# Fitting a minibinder to a GIY-YIG nuclease

A lone tryptophan, the only one in its chain, sits on a loop between two helices of our target, a bacterial GIY-YIG nuclease family protein. The surface around it mixes greasy side chains with polar and charged ones. Facing that surface is a helical minibinder of 65 residues.

The target sequence is: MFFVYILKCADGSYYTGQTDNLERRVNEHRHGTYCAYTSQRRPIELVFSEAFESRHAALSAEQQIKGWSRAKKEALIEGDFDRISKLASRKKA

The starting binder is: DKEEAKRQYEYLKREIKKIAESEEAKKLLKILEEEFENMDDPESMLDFLDTMEILFKIVLRRSQQ

Here is the predicted structure of the unmutated complex.
Amino acid sequence: MFFVYILKCADGSYYTGQTDNLERRVNEHRHGTYCAYTSQRRPIELVFSEAFESRHAALSAEQQIKGWSRAKKEALIEGDFDRISKLASRKKA
Amino acid sequence: DKEEAKRQYEYLKREIKKIAESEEAKKLLKILEEEFENMDDPESMLDFLDTMEILFKIVLRRSQQ
């Protein structure tokens, strides 16, 4: 099973990652190991996770979601697919 | 370009229709059709379709439980 996840950091920023072991990876972030970005912004909170059918699907989704605007990430966290879709259909700028 | 975006749109529409028994998939298909027809900027069209594909993968995964 392959997961894409979003952490909310103490500074309000979001971190997007991919893993095959969600519990272990989140614990690594909480302890400040293996990721300088989140280590410096603890405490962190797991605010979104979703399983994907393959490693390729999870990596592709992670790369795209990582580039999403804050508004789209927040809509994803809330499960508001209508809002994500409308944000994505609007002209950027 | 617009031709590539149209090809991606038709592909995604077909894939979503395969699982359109779920309410989530029906909503996604409706949004895809309504929003795509109002777009004319190729980069925005491709960004929208990439986003819709991610949402489709989530819906597909949930339907396989």
């Amino acid at each position: 099973m392959f997961f894409v996840y979003i952490l909310k950091c103490a500074d309000g920023s979001y971190y997007t990652g991919q893993t095959d072991n969600l519990e272990r990876r989140v614990n690594e972030h909480r302890h400040g190991t293996y990721c300088a970005y989140t280590s410096q912004r603890r405490p962190i909170e797991l605010v979104f996770s979703e399983a994907f059918e393959s490693r390729h699907a999870a990596l592709s989704a992670e790369q795209q979601i990582k580039g999403w605007s804050r508004a789209k990430k927040e809509a994803l966290i809330e499960g508001d697919f209508d809002r994500i879709s409308k944000l994505a259909s609007r002209k950027k700028a | 370009d617009k031709e590539e975006a149209k090809r991606q749109y038709e592909y995604l529409k077909r894939e979503i229709k395969k699982i359109a028994e779920s309410e989530e998939a029906k909503k996604l298909l409706k949004i895809l059709e309504e929003e795509f027809e109002n777009m004319d900027d190729p980069e925005s069209m491709l960004d929208f379709l990439d986003t819709m594909e991610i949402l489709f993968k989530i819906v597909l995964r949930r339907s396989q439980q």

Each round makes one mutation in the running best and compares the two. All structures and binding outcomes here are computational estimates, and none has been measured.

## Round 1: K57R

Lys57, on the binder's third helix, rests against the target's Phe52. Swapping it for arginine leaves predicted binding about the same. Arginine meets the same ring and carries the same charge, which probably makes the two interchangeable. Lysine stays.

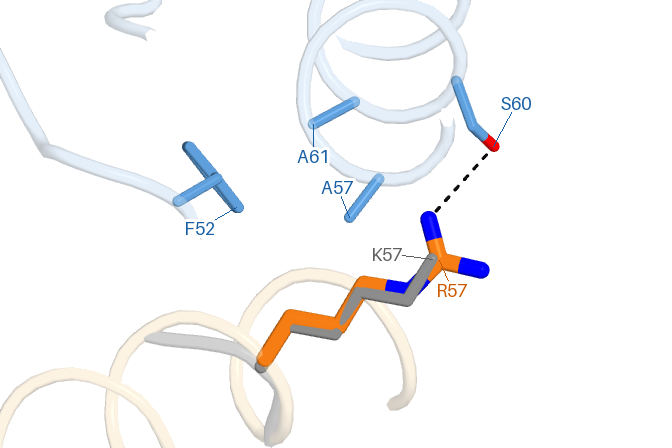
K57R near target Phe52, Ala57, Ser60 and Ala61, with the old side chain gray, the new one orange and target residues blue. Each close-up shows one of several predicted models, with close polar atoms joined by dashes; the description keeps to bonds found in a majority of the models.

## Round 2: D47I

Earlier in that helix, binder Asp47 touches target Lys92, and this mutation turns it into isoleucine. The modelled interface holds level. Isoleucine finds no lasting partner, suggesting that the original contact contributes little. The mutation is not kept.

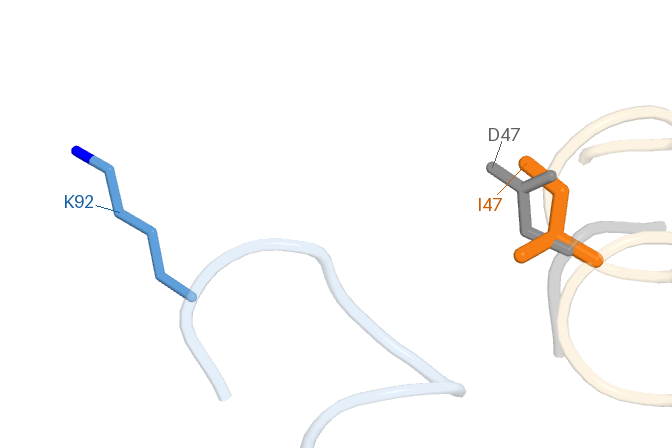
D47I beside target Lys92.

## Round 3: D41E

Asp41 lies in a binder loop with no consistent hold on the target. Lengthening it to glutamate is computed to be neutral. The longer acid also fails to engage, and although binder Asp50 loses touch with target Gln64, that seems to cost little. The starting design remains the running best.

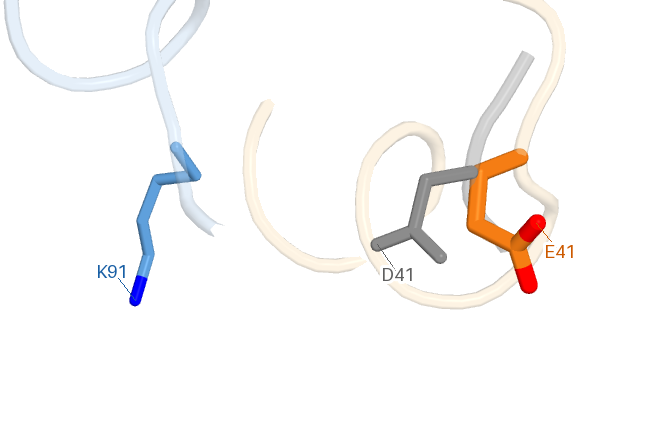
D41E with target Lys91.

## Round 4: R62Y

Near the end of the third helix, binder Arg62 forms a salt bridge with Glu50, on a target strand. Tyrosine in its place is predicted to impair binding. The variant cannot be placed reliably on the target, so its contacts are unknown, but losing the charge pair is a plausible cause. Arginine stays.

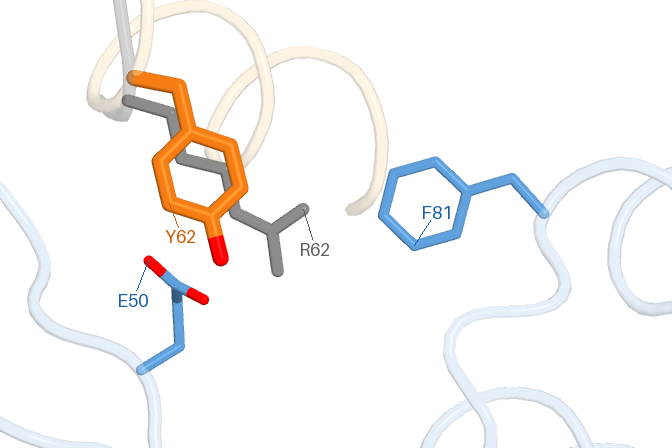
R62Y laid onto the earlier design's pose, with target Glu50 and Phe81.

## Round 5: M39Q

The binder's loop residue Met39, which leans on target Ser89, becomes glutamine. There is no appreciable predicted gain or loss. Glutamine has a similar reach and still meets the serine, which may be all this position needs, though binder Glu35 no longer nestles against that serine. Methionine is retained.

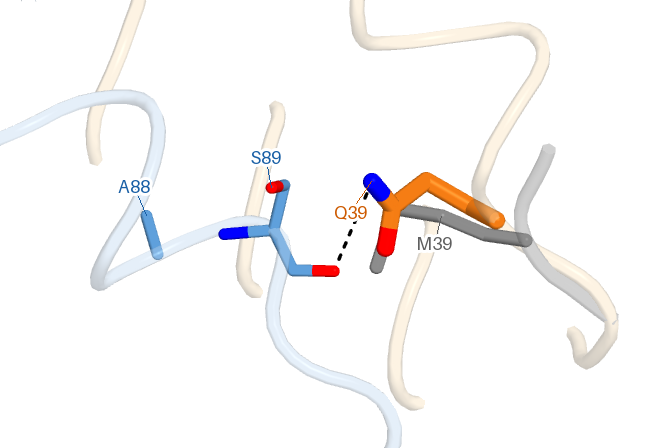
M39Q next to target Ala88 and Ser89.

## Round 6: R61V

Binder Arg61 extends from the third helix to the target's Met1 and Ala51. With valine substituted, the modelled interface improves greatly.

Valine keeps Ala51, leaves Met1 and settles against target Phe52 and Glu53. Elsewhere, binder Thr51 draws up against target Lys72, while binder Asp50 and Ile58 part from target Gln64 and Phe81, respectively. A compact, nonpolar side chain probably fits this strand and loop more snugly than a long, charged one. R61V joins the running best.

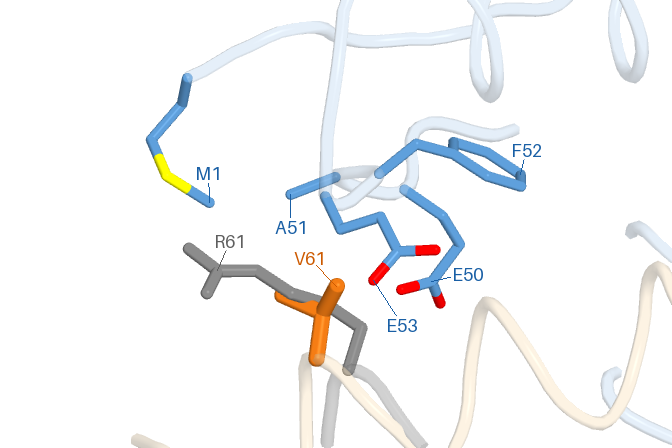
R61V among target Met1, Glu50, Ala51, Phe52 and Glu53.

## Round 7: L55Y

Midway along the third helix, binder Leu55 meets the hydrophobic side chains of target Phe81 and Ile84. Changing it to tyrosine brings a large predicted loss. No dependable binding arrangement emerges. The likely trouble is that a rigid, hydroxyl-tipped ring is too bulky or too polar for this greasy spot, and leucine is kept.

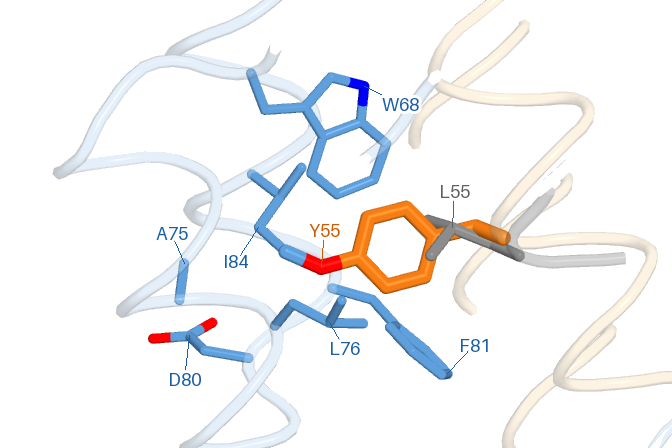
L55Y with target residues including Trp68, Leu76, Phe81 and Ile84.

## Round 8: V61M

The binder's new Val61, in contact with target Ala51, Phe52 and Glu53, now becomes methionine. This is computed to be unfavorable.

Methionine reaches the same residues, but binder Asp47 loses a salt bridge to target Lys92, and binder Thr51 sits less closely against target Lys72. Since valine outperforms both methionine and arginine, a short, branched shape seems to matter beyond simply being nonpolar. Valine remains.

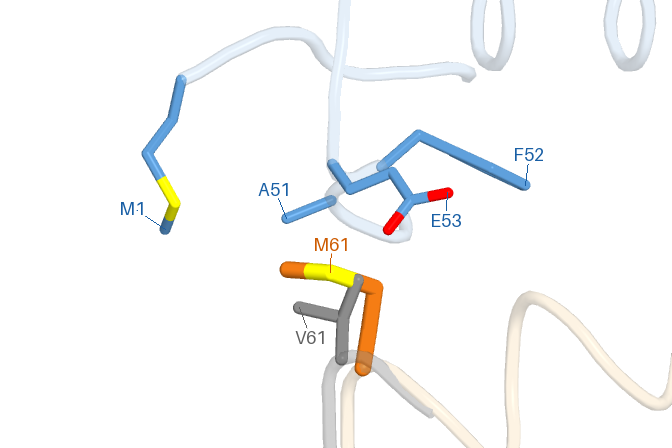
V61M beside target Met1, Ala51, Phe52 and Glu53.

## Round 9: I58A

Binder Ile58, also on the third helix, lies against target Glu50 and Phe52. Trimming it to alanine is predicted to impair binding severely. The binder's placement becomes uncertain, perhaps because a lone methyl group leaves a gap where isoleucine filled the interface. The mutation is discarded.

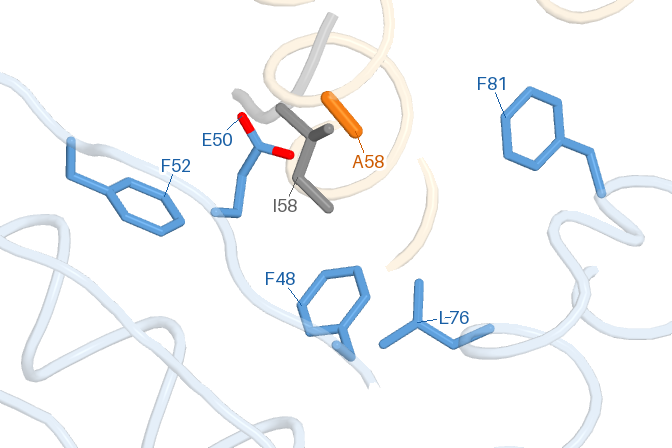
I58A with target Phe48, Glu50, Phe52, Leu76 and Phe81.

## Round 10: R62H

Histidine replaces binder Arg62, the salt-bridge partner of target Glu50. The modelled interface deteriorates.

Histidine does hydrogen-bond to Glu50, but it is shorter and mostly uncharged, so it is probably a weaker partner for the acid. Binder Lys57 also picks up target Ala57, while the bridge from binder Asp47 to target Lys92 disappears. Arginine keeps its place.

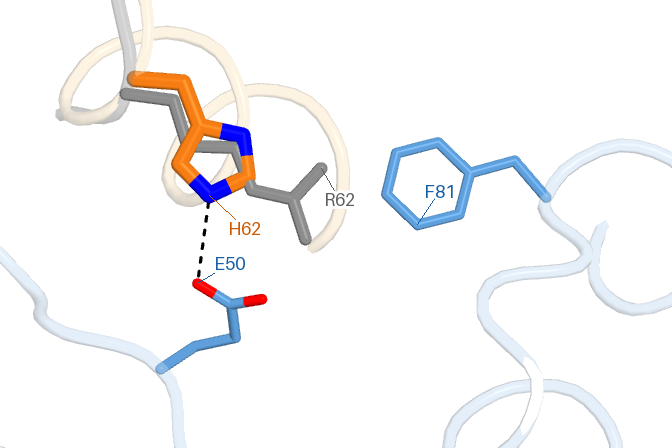
R62H near target Glu50 and Phe81.

## Round 11: I31L

On the binder's second helix, Ile31 touches target Asp82 in the running best. Its isomer leucine is predicted to improve binding.

Leucine retains Asp82 and adds target Phe81 and Ser85, and binder Glu35 and Met52 also come to rest on Ser85. Moving the branch point away from the backbone may let the same atoms lie better along this target helix. I31L is carried forward.

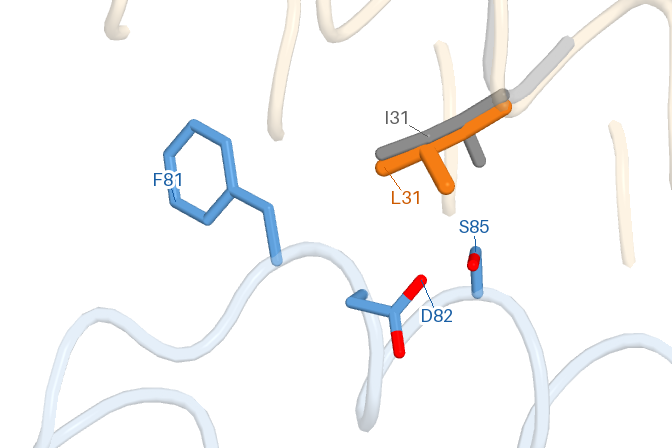
I31L alongside target Phe81, Asp82 and Ser85.

## Round 12: E35D

One turn along, binder Glu35 touches target Ser85 and Ser89 and hydrogen-bonds to the latter. Shortening it to aspartate yields a predicted gain.

Aspartate gives up Ser89 and hydrogen-bonds to Ser85 instead. The shorter side chain has less freedom to lose on binding, which could make its bond more worthwhile even though it covers less of the target. E35D enters the running best.

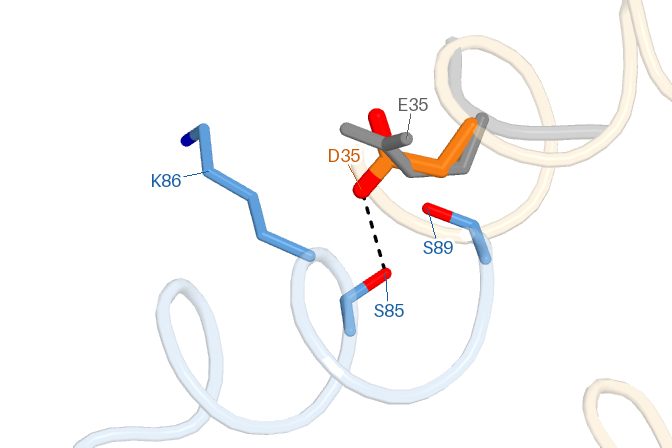
E35D with target Ser85, Lys86 and Ser89.

## Round 13: M52Y

Binder Met52 reaches target Ser85 from the third helix. Tyrosine at this position is computed to be unfavorable.

It keeps the contact and even adds a hydrogen bond to Ser85. However, binder Leu31 loses that serine, and binder Asp35 ends up near the like-charged target Asp82. The ring appears to disturb its neighbors more than its new bond can repay, and methionine stays.

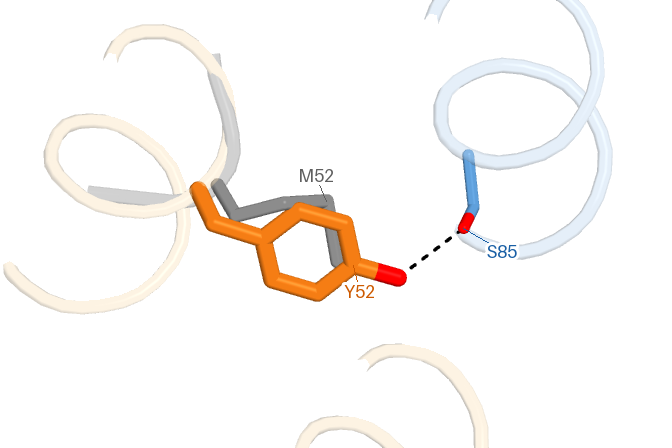
M52Y beside target Ser85.

## Round 14: K57Q

By now binder Lys57 forms a salt bridge with target Glu53 as well as touching Phe52. Mutating it to glutamine makes little difference to predicted binding. The Phe52 contact survives and the bridge goes, so this charge pair looks dispensable. The running best is unchanged.

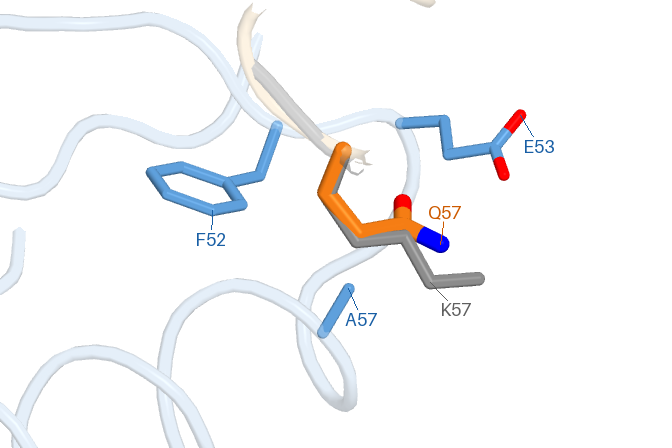
K57Q near target Phe52, Glu53 and Ala57.

## Round 15: M52E

Binder Met52, still resting on target Ser85, becomes glutamate. The modelled interface deteriorates sharply.

Glutamate hydrogen-bonds to Ser85, but binder Asp35 loses its own bond there and binder Phe48 leaves the serine too. Target Phe81 trades binder Leu31 for Ile58. As with tyrosine, a new polar partner for Ser85 seems to upset the surrounding fit, and extra negative charge near Asp35 may compound the damage. The mutation is dropped.

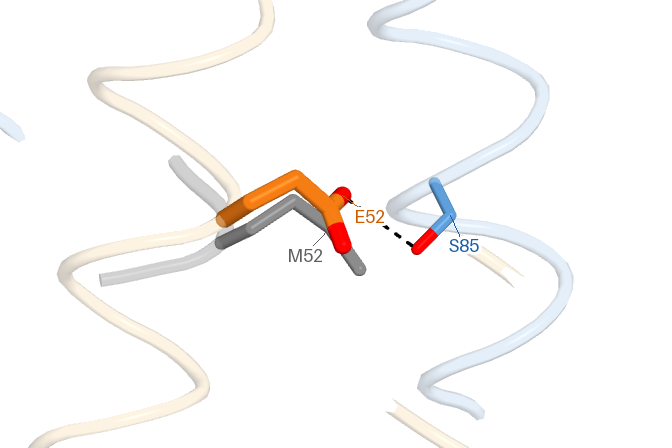
M52E with target Ser85.

## Round 16: D40Q

In the binder's loop, Asp40 pairs its charge with target Lys91. With glutamine there, predicted binding is essentially unchanged. The new residue makes no persistent contact, and the lost bridge was presumably worth little, as is common for ion pairs exposed to water. Aspartate is retained.

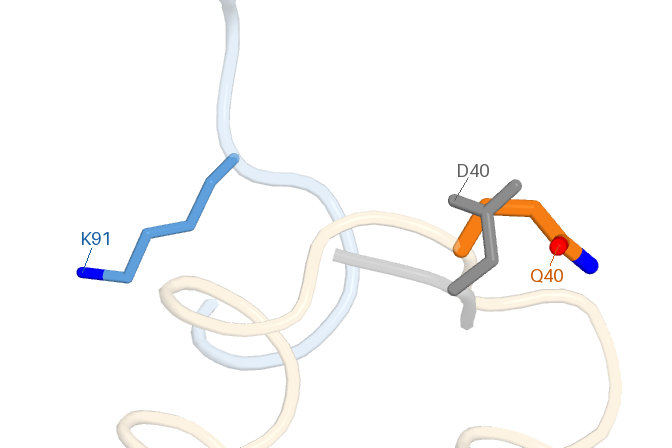
D40Q next to target Lys91.

## Round 17: I54M

Binder Ile54 projects from the third helix toward the target's tryptophan, Trp68, and the nearby Ala61, Gln64 and Ile65. Exchanging it for methionine produces a predicted loss.

Methionine keeps those partners, but binder Lys57 and Ile58 come away from target Phe52, and binder Val61 from target Ala51. The longer side chain may nudge the following turns of the helix out of position. Isoleucine stays.

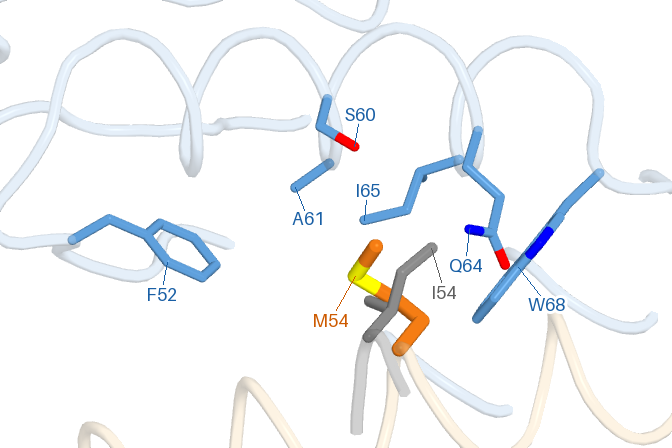
I54M among target residues including Phe52, Ala61, Gln64, Ile65 and Trp68.

## Round 18: V59A

Val59, on the binder's third helix, sits against the ring of target Phe81. Reducing it to alanine is computed to be highly unfavorable. Alanine has no stable contact with the target, and although binder Glu24 now meets Phe81, it apparently cannot replace valine's nonpolar cover. Valine is kept.

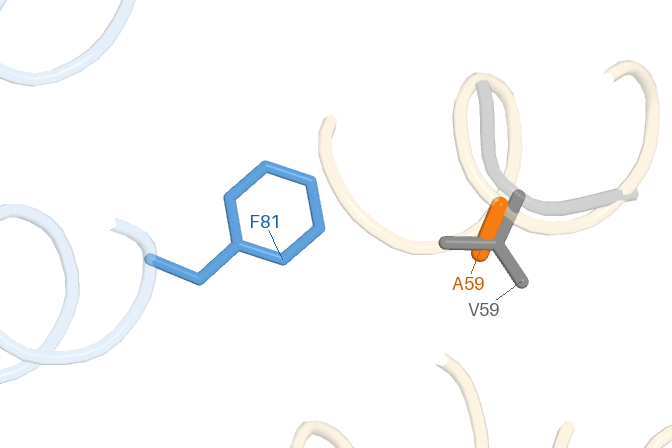
V59A beside target Phe81.

## Round 19: R62M

Binder Arg62, still paired with target Glu50, becomes methionine, which is long but uncharged. The result is a large predicted loss, and arginine stays.

Methionine finds no lasting partner on the target. With tyrosine and histidine also falling short, the simplest reading is that this position needs positive charge as well as reach.

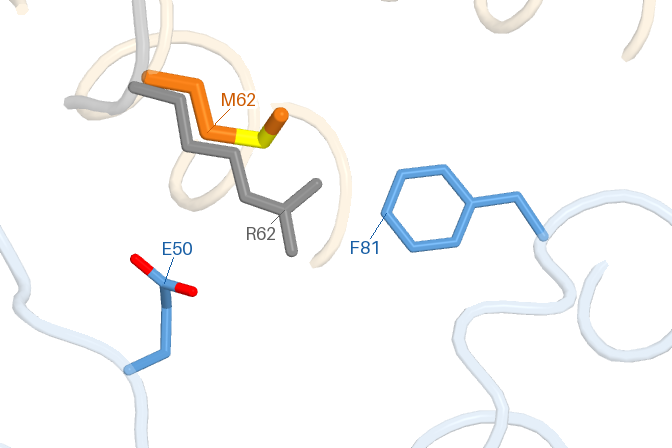
R62M with target Glu50 and Phe81.

## What this target wants

The overall best design carries R61V, I31L and E35D. It is predicted to bind far better than the starting binder, and its interface is modelled with confidence.

Its sequence is: DKEEAKRQYEYLKREIKKIAESEEAKKLLKLLEEDFENMDDPESMLDFLDTMEILFKIVLVRSQQ

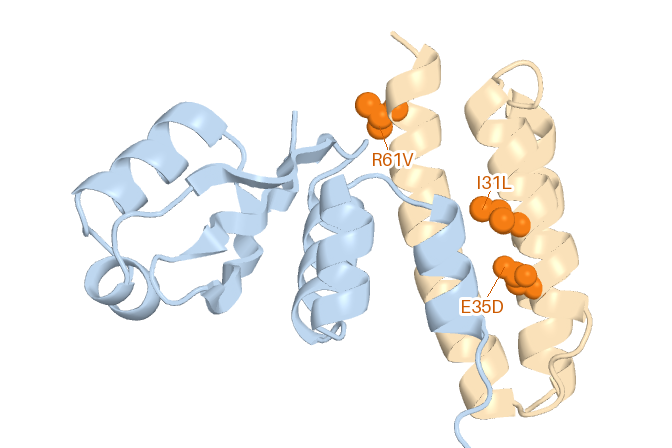
The whole final complex, with the target pale blue, the binder pale orange and the side chains that differ from the start as orange spheres.

The predictions favor a closely fitted aliphatic face on the binder's third helix. Ile54 meets the target's Trp68 patch, Leu55 and Val59 cover target Phe81, and Ile58 and a compact Val61 lie against target Phe52. Size and shape both appear to count: alanine at 58 or 59 and tyrosine at 55 bring large predicted losses, and methionine is disfavored at 54 and 61. Binder Phe48 and Thr51 extend this face, but neither is varied here.

Around target Ser85, the models prefer a binder with leucine at 31, a short hydrogen-bonding aspartate at 35 and a flexible, nonpolar methionine at 52. They argue against tyrosine or glutamate at 52, where a new hydrogen bond comes with the loss of neighboring contacts.

Among the salt bridges, the predictions favor keeping the one from binder Arg62 to target Glu50, while those from binder positions 40 and 57 can each go with little computed effect. Binder positions 39, 41 and 47 also tolerate the mutations tried, which suggests more freedom at the margins than along the hydrophobic face.